Student: The target is the adenylyltransferase SoFic-like C-terminal domain-containing protein from Flavihumibacter sp. CACIAM 22H1.
Target sequence: MVNNGLLEIPILYLSKYIIENKRAYYEGLRKVTEENKWTDWIMYMLDGIETTALYTQQKIDSIIILMSETEKFLKEKAGDIYSKELLEIIFRQPYSKRKFLEDEGLVKKKTAGTYLAKLEEIGLLNSITVGKEKLYINRRLFDILKK
Starting binder sequence: GRELSFKEIIDILKKLLKVLEDKEKEFESYGAGIIQSILSLDLIEAKNIVKSFLKPLEDVESGNMPPEELLSEMKDAVADAQAESLKKIRAFFQ

A model of the two together, with the target as the first chain:
Amino acid sequence: MVNNGLLEIPILYLSKYIIENKRAYYEGLRKVTEENKWTDWIMYMLDGIETTALYTQQKIDSIIILMSETEKFLKEKAGDIYSKELLEIIFRQPYSKRKFLEDEGLVKKKTAGTYLAKLEEIGLLNSITVGKEKLYINRRLFDILKK
Amino acid sequence: GRELSFKEIIDILKKLLKVLEDKEKEFESYGAGIIQSILSLDLIEAKNIVKSFLKPLEDVESGNMPPEELLSEMKDAVADAQAESLKKIRAFFQ
């Protein structure tokens, strides 16, 4: 069963680094345990942290570009509902729901569904049903975060 | 290769922590909602792990923890930092 895909975002990159480079991790731990030598294990962890930081920078750059492209697209295709606040809401996390728009005071409950339907119509969001709740996925943002 | 002393390792980790903190401040200046996503997923995890390495190393250097406990404490610190980052990410997605 697909659990809405949101739990598939890789959020523990150092853990991923360790899993993908597992032998070096355990050899470093062996040296600490058996030889009281810490350098290899610490440098391995620092390399993993550096890799994580590089991925973070790449993601930020990609999100900044996507947000700029989305802003232009929104102004062109849905200028009547565009606001900076709306753009920020759909980028705060990789999904939106009616409550998010309502809680920000952007629209009332009746109008929130209309806004989300418009965003889906022009291709910015794709809805899925998770349990009894309808979520509107920002697929391009999700794909950046998932990498 | 030469084995680094714990003091040298601590200095390297402190420099890395400073770089990560400076990068975090830079990202906060972008003025968009996306920083919350990035901070909760990647950079905060990296910063928390570095802090988690520093504490046990400094405790051994200051005499507050015996050296034989260091490996277990660092493994626990990594796991704890990962769990804390997951909590922040779950809060972000609610």
Nothing here has been measured in a lab: the structures are computed, and each effect is called from a structure prediction model's own score for the interface.

Student: The first round is I9L, on the binder's helix 1, where I9 packs against the target's I42. Would you sort it as a predicted stronger binder, weaker binder, or no change?

Tutor: Stronger binder, by a plain margin, so L9 enters the template. L9 still packs on the target's I42, and the binder's L16 now also reaches the target's L46. The two side chains are equally greasy and equal in size, so the likely gain is a better fit from leucine's different branching.

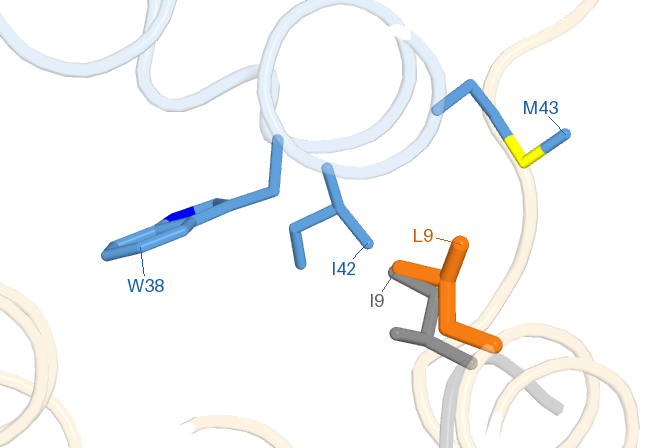
Close-up of I9L, old side chain gray and new one orange, with the target's W38, I42 and M43 in blue. Each close-up shows one of several predicted models, with close polar atoms joined by dashes; some don't hold up in repeat predictions, and the text doesn't count them.

Student: Next is F6A/E26K, both on helix 1. F6 packs on the target's W38, while E26 only grazes the target's Q57. How is the predicted favourability of binding affected?

Tutor: It goes down, and the template stays as it was. A6 has no steady contact with the target, and K26 grazes Q57 just as E26 did. Losing an aromatic ring beside W38 probably hurts, but the pair was tested together, so the blame can't be assigned.

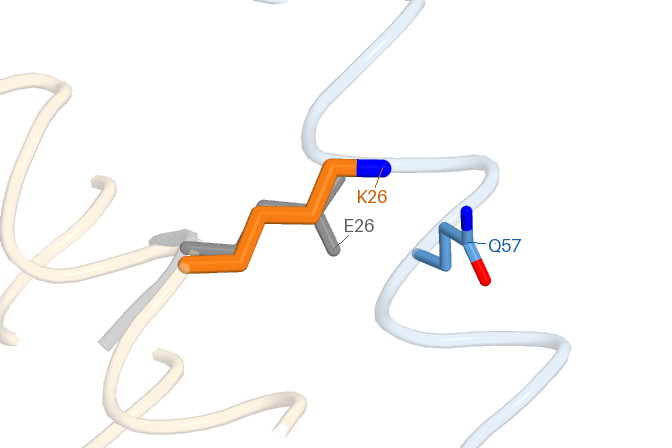
Close-up of E26K, with the target's Q57 drawn.

Student: Now E3D/I12M/F93K. E3, in the loop before helix 1, packs on the target's K37 and T39, and its side chain hydrogen-bonds to T39 and to the backbone of W38 and T39. I12 packs on M43 and L46, and F93, near the binder's end, on V2, I9 and P94. Is this variant predicted to bind more strongly?

Tutor: No, it appears to bind more weakly, and the template is unchanged. D3 only grazes K37 and T39, M12 keeps both its contacts, and K93 moves to the target's L7. Aspartate's shorter side chain may not reach as well as glutamate's, though three mutations share the result.

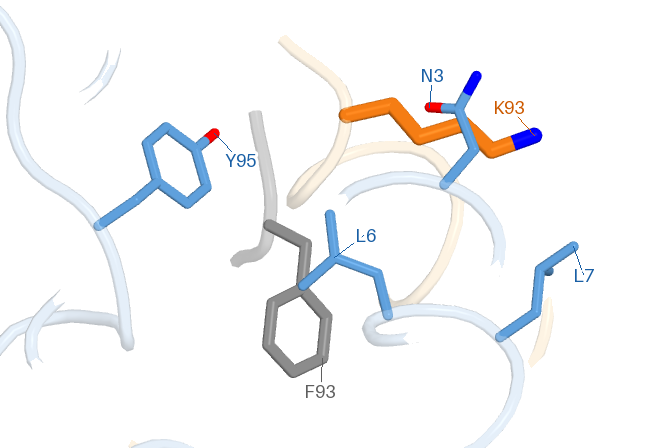
Close-up of F93K, with the target's N3, L6, L7 and Y95 drawn.

Student: I12W tests that helix 1 position alone, where I12 touches the target's M43 and L46. Would you expect it to help the binder engage the target?

Tutor: No, the prediction is that it hinders engagement, and by a lot. The template keeps I12. W12 still packs on L46 but loses M43. Tryptophan is much larger than isoleucine and is probably too bulky here.

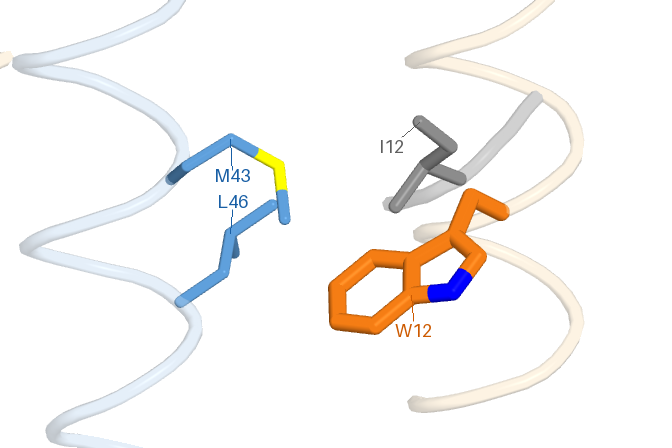
Close-up of I12W, with the target's M43 and L46 drawn.

Student: E3H also comes alone. It replaces the E3 that packs on K37 and T39 and hydrogen-bonds to T39 and to the backbone of W38 and T39. Which predicted bin: stronger, weaker, or no change?

Tutor: Weaker binder, with a large drop, so E3 stays in the template. H3 only brushes T39, and all of E3's hydrogen bonds are gone. Histidine also lacks glutamate's firm negative charge, which probably suits the positive K37 nearby.

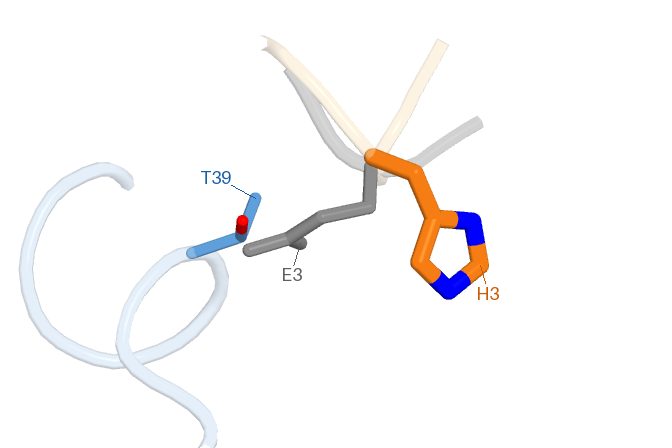
Close-up of E3H, with the target's T39 drawn.

Student: In F93G, the ring that packs on the target's V2, I9 and P94 is removed altogether. What happens to the predicted favourability of binding?

Tutor: It is essentially unaffected, and the template keeps F93. G93 makes no steady contact, having no side chain to make one with. The ring's contacts therefore seem to add little to the predicted binding.

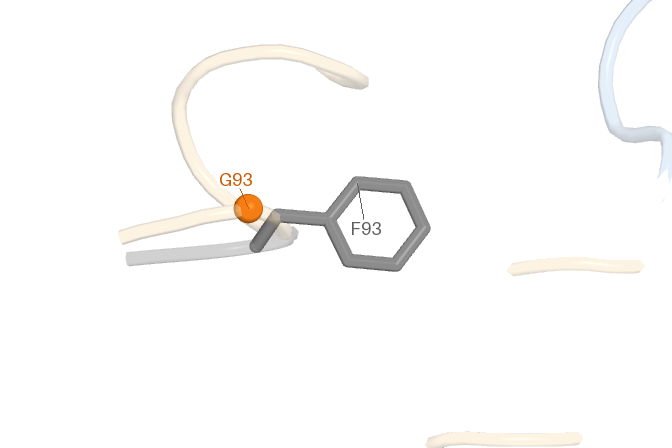
Close-up of F93G; no target residue is close enough to be drawn.

Student: F27S/L43F changes two helices. F27, on helix 1, packs on the target's T56, Q57 and I60; L43, on helix 2, has no steady target contact. Is the double mutant predicted to bind more strongly?

Tutor: Yes, it appears plainly stronger, and both mutations join the template. Yet S27 has no steady contact, and at this stage neither has F43. Some helix 3 contacts shift around the target's I11 and L12, but the contacts don't really explain the gain, nor show which mutation brings it.

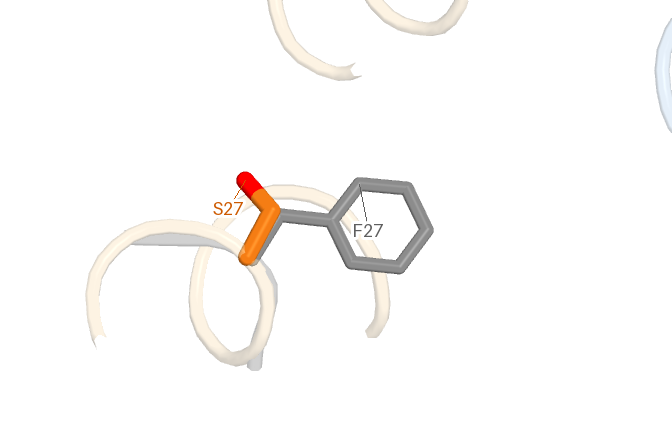
Close-up of F27S; no target residue is close enough to be drawn.

Student: The next round is K75Y/Q94W. K75, on helix 3, packs on the target's W41, and Q94, in the end loop, makes a backbone hydrogen bond to Y95. Should this help the binder engage the target?

Tutor: No, it is predicted to hinder engagement badly, and the template stands. Y75 leaves W41 and merely grazes the target's Y25. W94 only grazes L7 and Y95, without the backbone bond. Two large aromatic side chains may be hard to fit here, but the round doesn't separate them.

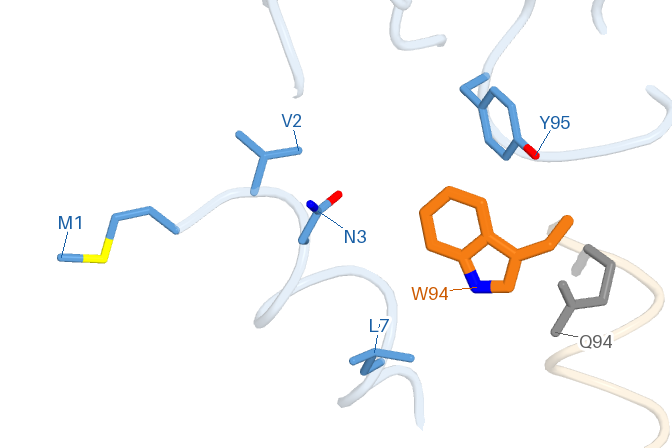
Close-up of Q94W, with the target's M1, V2, N3, L7 and Y95 drawn.

Student: F6Y/I49Y/F93W puts in three aromatic residues. F6 packs on the target's W38, the binder's I49 on the target's L14 and I49, and F93 on I9, I11 and P94. Predicted stronger, weaker, or no change?

Tutor: Weaker binder, by a large margin; nothing is carried forward. Y6 has no steady contact, Y49 packs on L14 and M45, and W93 on L6, L7 and I11. E3 also loses part of its grip on W38 and T39. Tyrosine's polar hydroxyl may sit poorly among greasy neighbours, but the three can't be told apart.

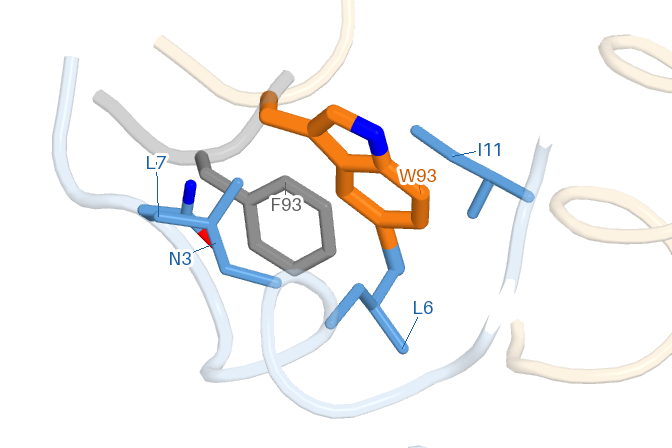
Close-up of F93W, with the target's N3, L6, L7 and I11 drawn.

Student: E3H returns, now as E3H/F6I. E3 holds K37, T39 and the backbone of W38 and T39, and F6 packs on W38. How does the predicted favourability of binding change?

Tutor: It goes down sharply, and the template is kept. Neither H3 nor I6 makes a steady contact, and the neighbouring L4 loses its backbone hydrogen bond to T39. E3H was costly alone, so it probably accounts for much of this; what F6I adds is unclear.

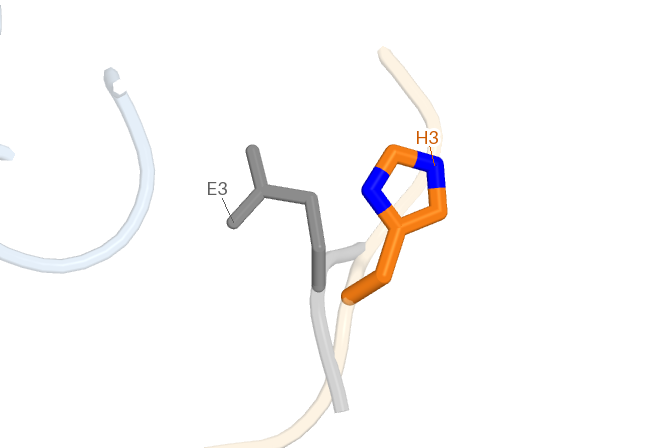
Close-up of E3H from the double mutant; no target residue is close enough to be drawn.

Student: E3R/L71V pairs the same loop position, with its hydrogen bonds at W38 and T39, with L71 on helix 3, which packs on the target's V32, W38 and W41. Is it predicted to bind more strongly?

Tutor: No, it appears far weaker, and the template doesn't change. R3 has no steady contact, and V71 keeps V32 but loses both tryptophans. Arginine's positive charge is probably unwelcome near K37, and the smaller valine may also cost something.

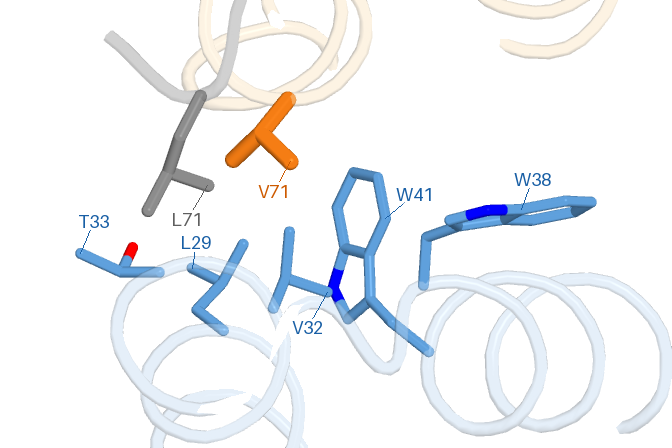
Close-up of L71V, with the target's L29, V32, T33, W38 and W41 drawn.

Student: In E3D/L71I/L86V, E3 and L71 have the contacts just described, and L86, on helix 3, packs on the target's L12. Would you expect this to help engagement?

Tutor: No, it is predicted to hinder it, plainly rather than severely, and the template stays. D3 this time keeps the hydrogen bonds and K37, but not its packing on T39. I71 holds only V32, and V86 has no steady contact. Lost greasy packing on helix 3 is a likely cause, though the shares are unknown.

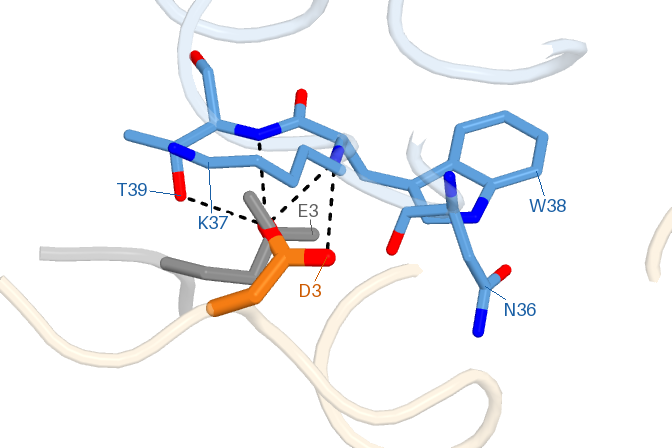
Close-up of E3D, with the target's N36, K37, W38 and T39 drawn.

Student: A46V is a single mutation on helix 2, where the binder's A46 packs on the target's I49. Which predicted bin does it fall in?

Tutor: Weaker binder, and the drop is large, so A46 remains in the template. V46 packs on the target's L14 instead of I49, while the binder's L16 loses L46 and D42 loses T56. The added bulk probably disturbs a tight spot.

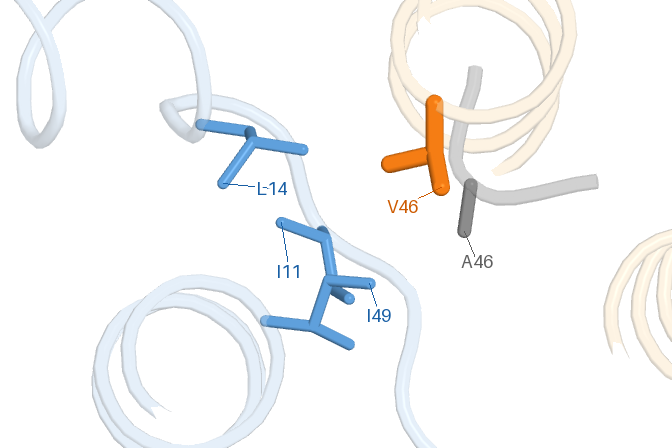
Close-up of A46V, with the target's I11, L14 and I49 drawn.

Student: I34G/I89M alters helix 2 and helix 3. I34 packs on the target's F91, R92 and L145, and I89 on I11 and L12. What is the effect on predicted favourability?

Tutor: It goes up plainly, and both mutations enter the template. G34 only grazes F91 and R92, and M89 keeps I11 alone. On helix 1, K23 gains a hydrogen bond to Q57 and Y30 packs on I60, but other contacts are lost. The contacts leave the improvement largely unexplained.

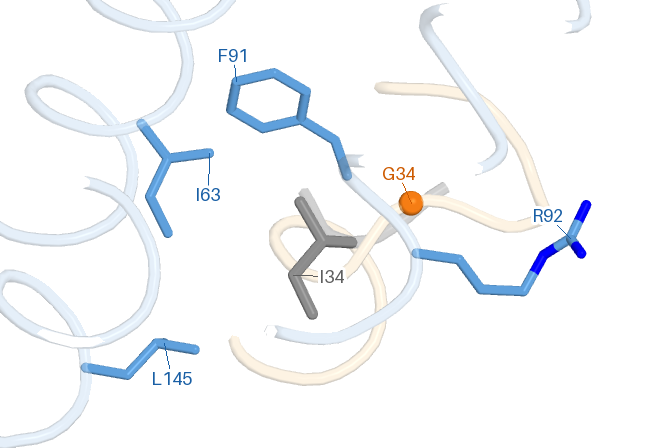
Close-up of I34G, with the target's I63, F91, R92 and L145 drawn.

Student: I35V/I38Y/D42Q lies entirely on helix 2. I35 packs on the target's I63, L141 and L145 and pairs with F91 backbone to backbone. I38 barely meets I11, and D42 packs on and hydrogen-bonds to T56. Is this predicted to bind more strongly?

Tutor: Yes, it appears plainly stronger, and all three are carried forward. V35 packs on R92, Q93, L141 and L145, its backbone now bonding to R92. Y38 packs on I9, Y13 and L145 and hydrogen-bonds to Y13 and the backbone of P10. Q42 packs on Y13 and T56 and bonds to the backbone of I11 and Y13. The new polar contacts probably help, though the gain belongs to the trio.

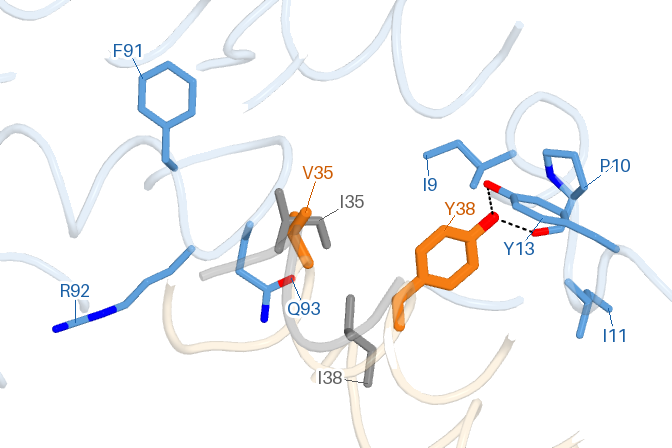
Close-up of I35V and I38Y, with the target's I9, P10, I11, Y13, F91, R92 and Q93 drawn.

Student: L71I/R90L is on helix 3. L71 packs on V32, W38 and W41, while R90 has no steady target contact. Should it help the binder engage the target?

Tutor: No, it should plainly hinder engagement, according to the prediction, and the template holds. I71 keeps V32 and W38 but loses W41, and L90 just grazes I11. Isoleucine's different branching may fit less well against the tryptophans, but R90L could contribute too.

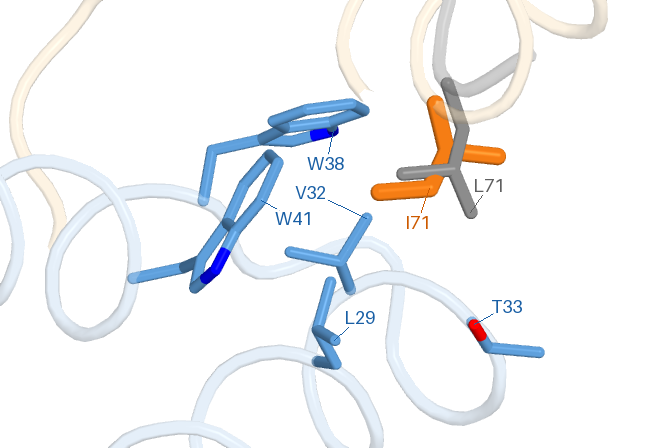
Close-up of L71I, with the target's L29, V32, T33, W38 and W41 drawn.

Student: S27Q/L39F/P67E touches all three helices. S27 grazes the target's I60, L39 packs on T56, K59, I60 and L145, and P67 has no steady contact. Predicted stronger, weaker, or no change?

Tutor: Weaker binder, plainly, so the template is kept. Q27 packs on I60, F39 keeps L39's contacts and adds I63, and E67 grazes N36. But Y30 loses I60, V35 loses L141 and Q42 loses T56. The larger side chains may crowd their neighbours.

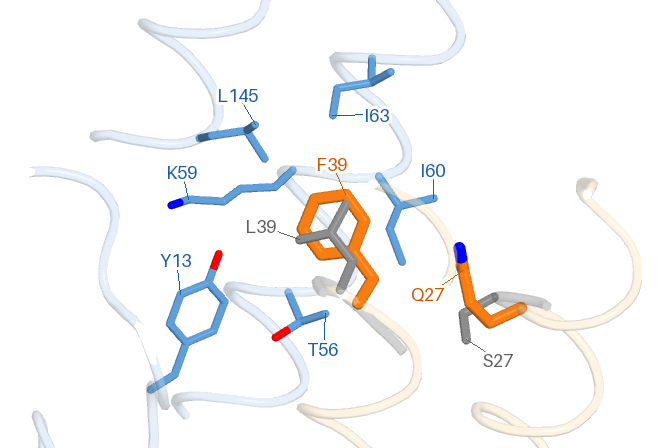
Close-up of L39F and S27Q, with the target's Y13, T56, K59, I60, I63 and L145 drawn.

Student: Then E3S/Q42W/E45V. E3 has its usual hold on K37, W38 and T39. Q42 packs on Y13 and T56 and bonds to the backbone of I11 and Y13. E45, on helix 2, packs on L12 and hydrogen-bonds to S15. How is the predicted favourability of binding affected?

Tutor: It goes down heavily, and the template stays. The model doesn't settle on a reliable placement, so the new contacts can't be read. All three mutations give up a side chain that was hydrogen-bonding, which may be the problem, but their effects are not separated.

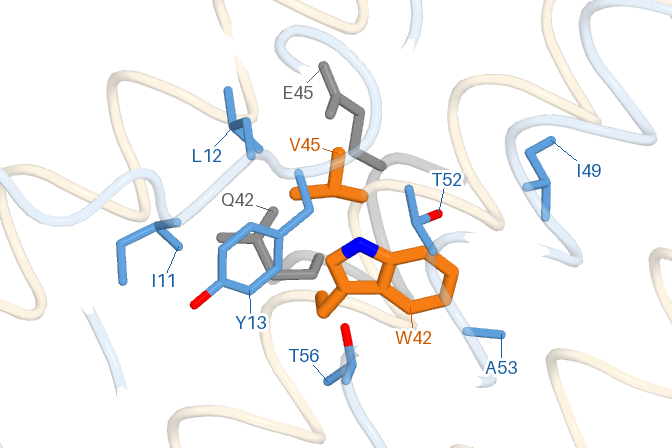
Close-up of Q42W and E45V, with the target's I11, L12, Y13, I49, T52, A53 and T56 drawn.

Student: So where does the template end up?

Tutor: That was the last round. The overall best is the design from the I35V/I38Y/D42Q round, which also carries I9L, F27S/L43F and I34G/I89M. It is predicted to bind far more strongly than the start.
Final binder sequence: GRELSFKELIDILKKLLKVLEDKEKESESYGAGGVQSYLSLQFIEAKNIVKSFLKPLEDVESGNMPPEELLSEMKDAVADAQAESLKKMRAFFQ

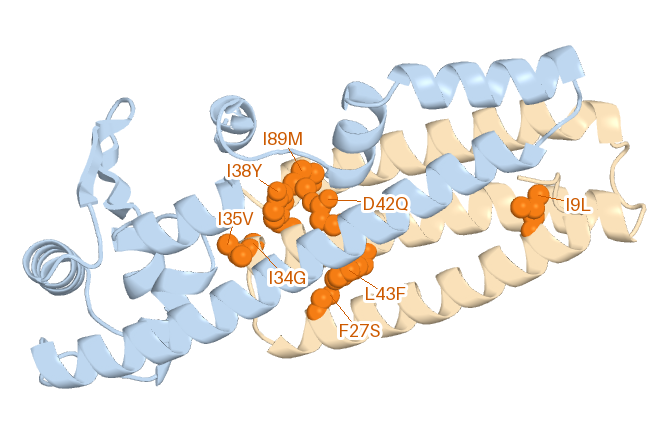
The whole final complex, target pale blue and binder pale orange, with the side chains that differ from the start as orange spheres.

Student: What does this target want from a binder?

Tutor: The predictions favor a glutamate at position 3, beside the target's K37, W38 and T39. Every replacement tried there came with weaker predicted binding, and histidine did so alone. Helix 1 should offer greasy side chains of moderate size, such as L9, I12, L13 and L16, to the target's I42, L46 and I49; tryptophan at 12 is one to avoid. Position 46 favors small alanine, since even valine is costly.

On helix 3, L71 and M74 cover W38 and W41. Leucine looks best at 71, though isoleucine and valine were only tried in company. F6 also meets W38, with the same caveat about its replacements. On helix 2, V35, Y38 and Q42 are favored as a group, with Y38 and Q42 pairing polar groups with the backbone of P10, I11 and Y13. F43 ends up packing on A53, T56 and I60, though its own share of the gain is unknown.

Position 93 looks undemanding, as glycine does about as well as phenylalanine. Overall, the predictions favor keeping E3's hydrogen bonds and matching side-chain size to the space available, rather than adding bulk for more contact.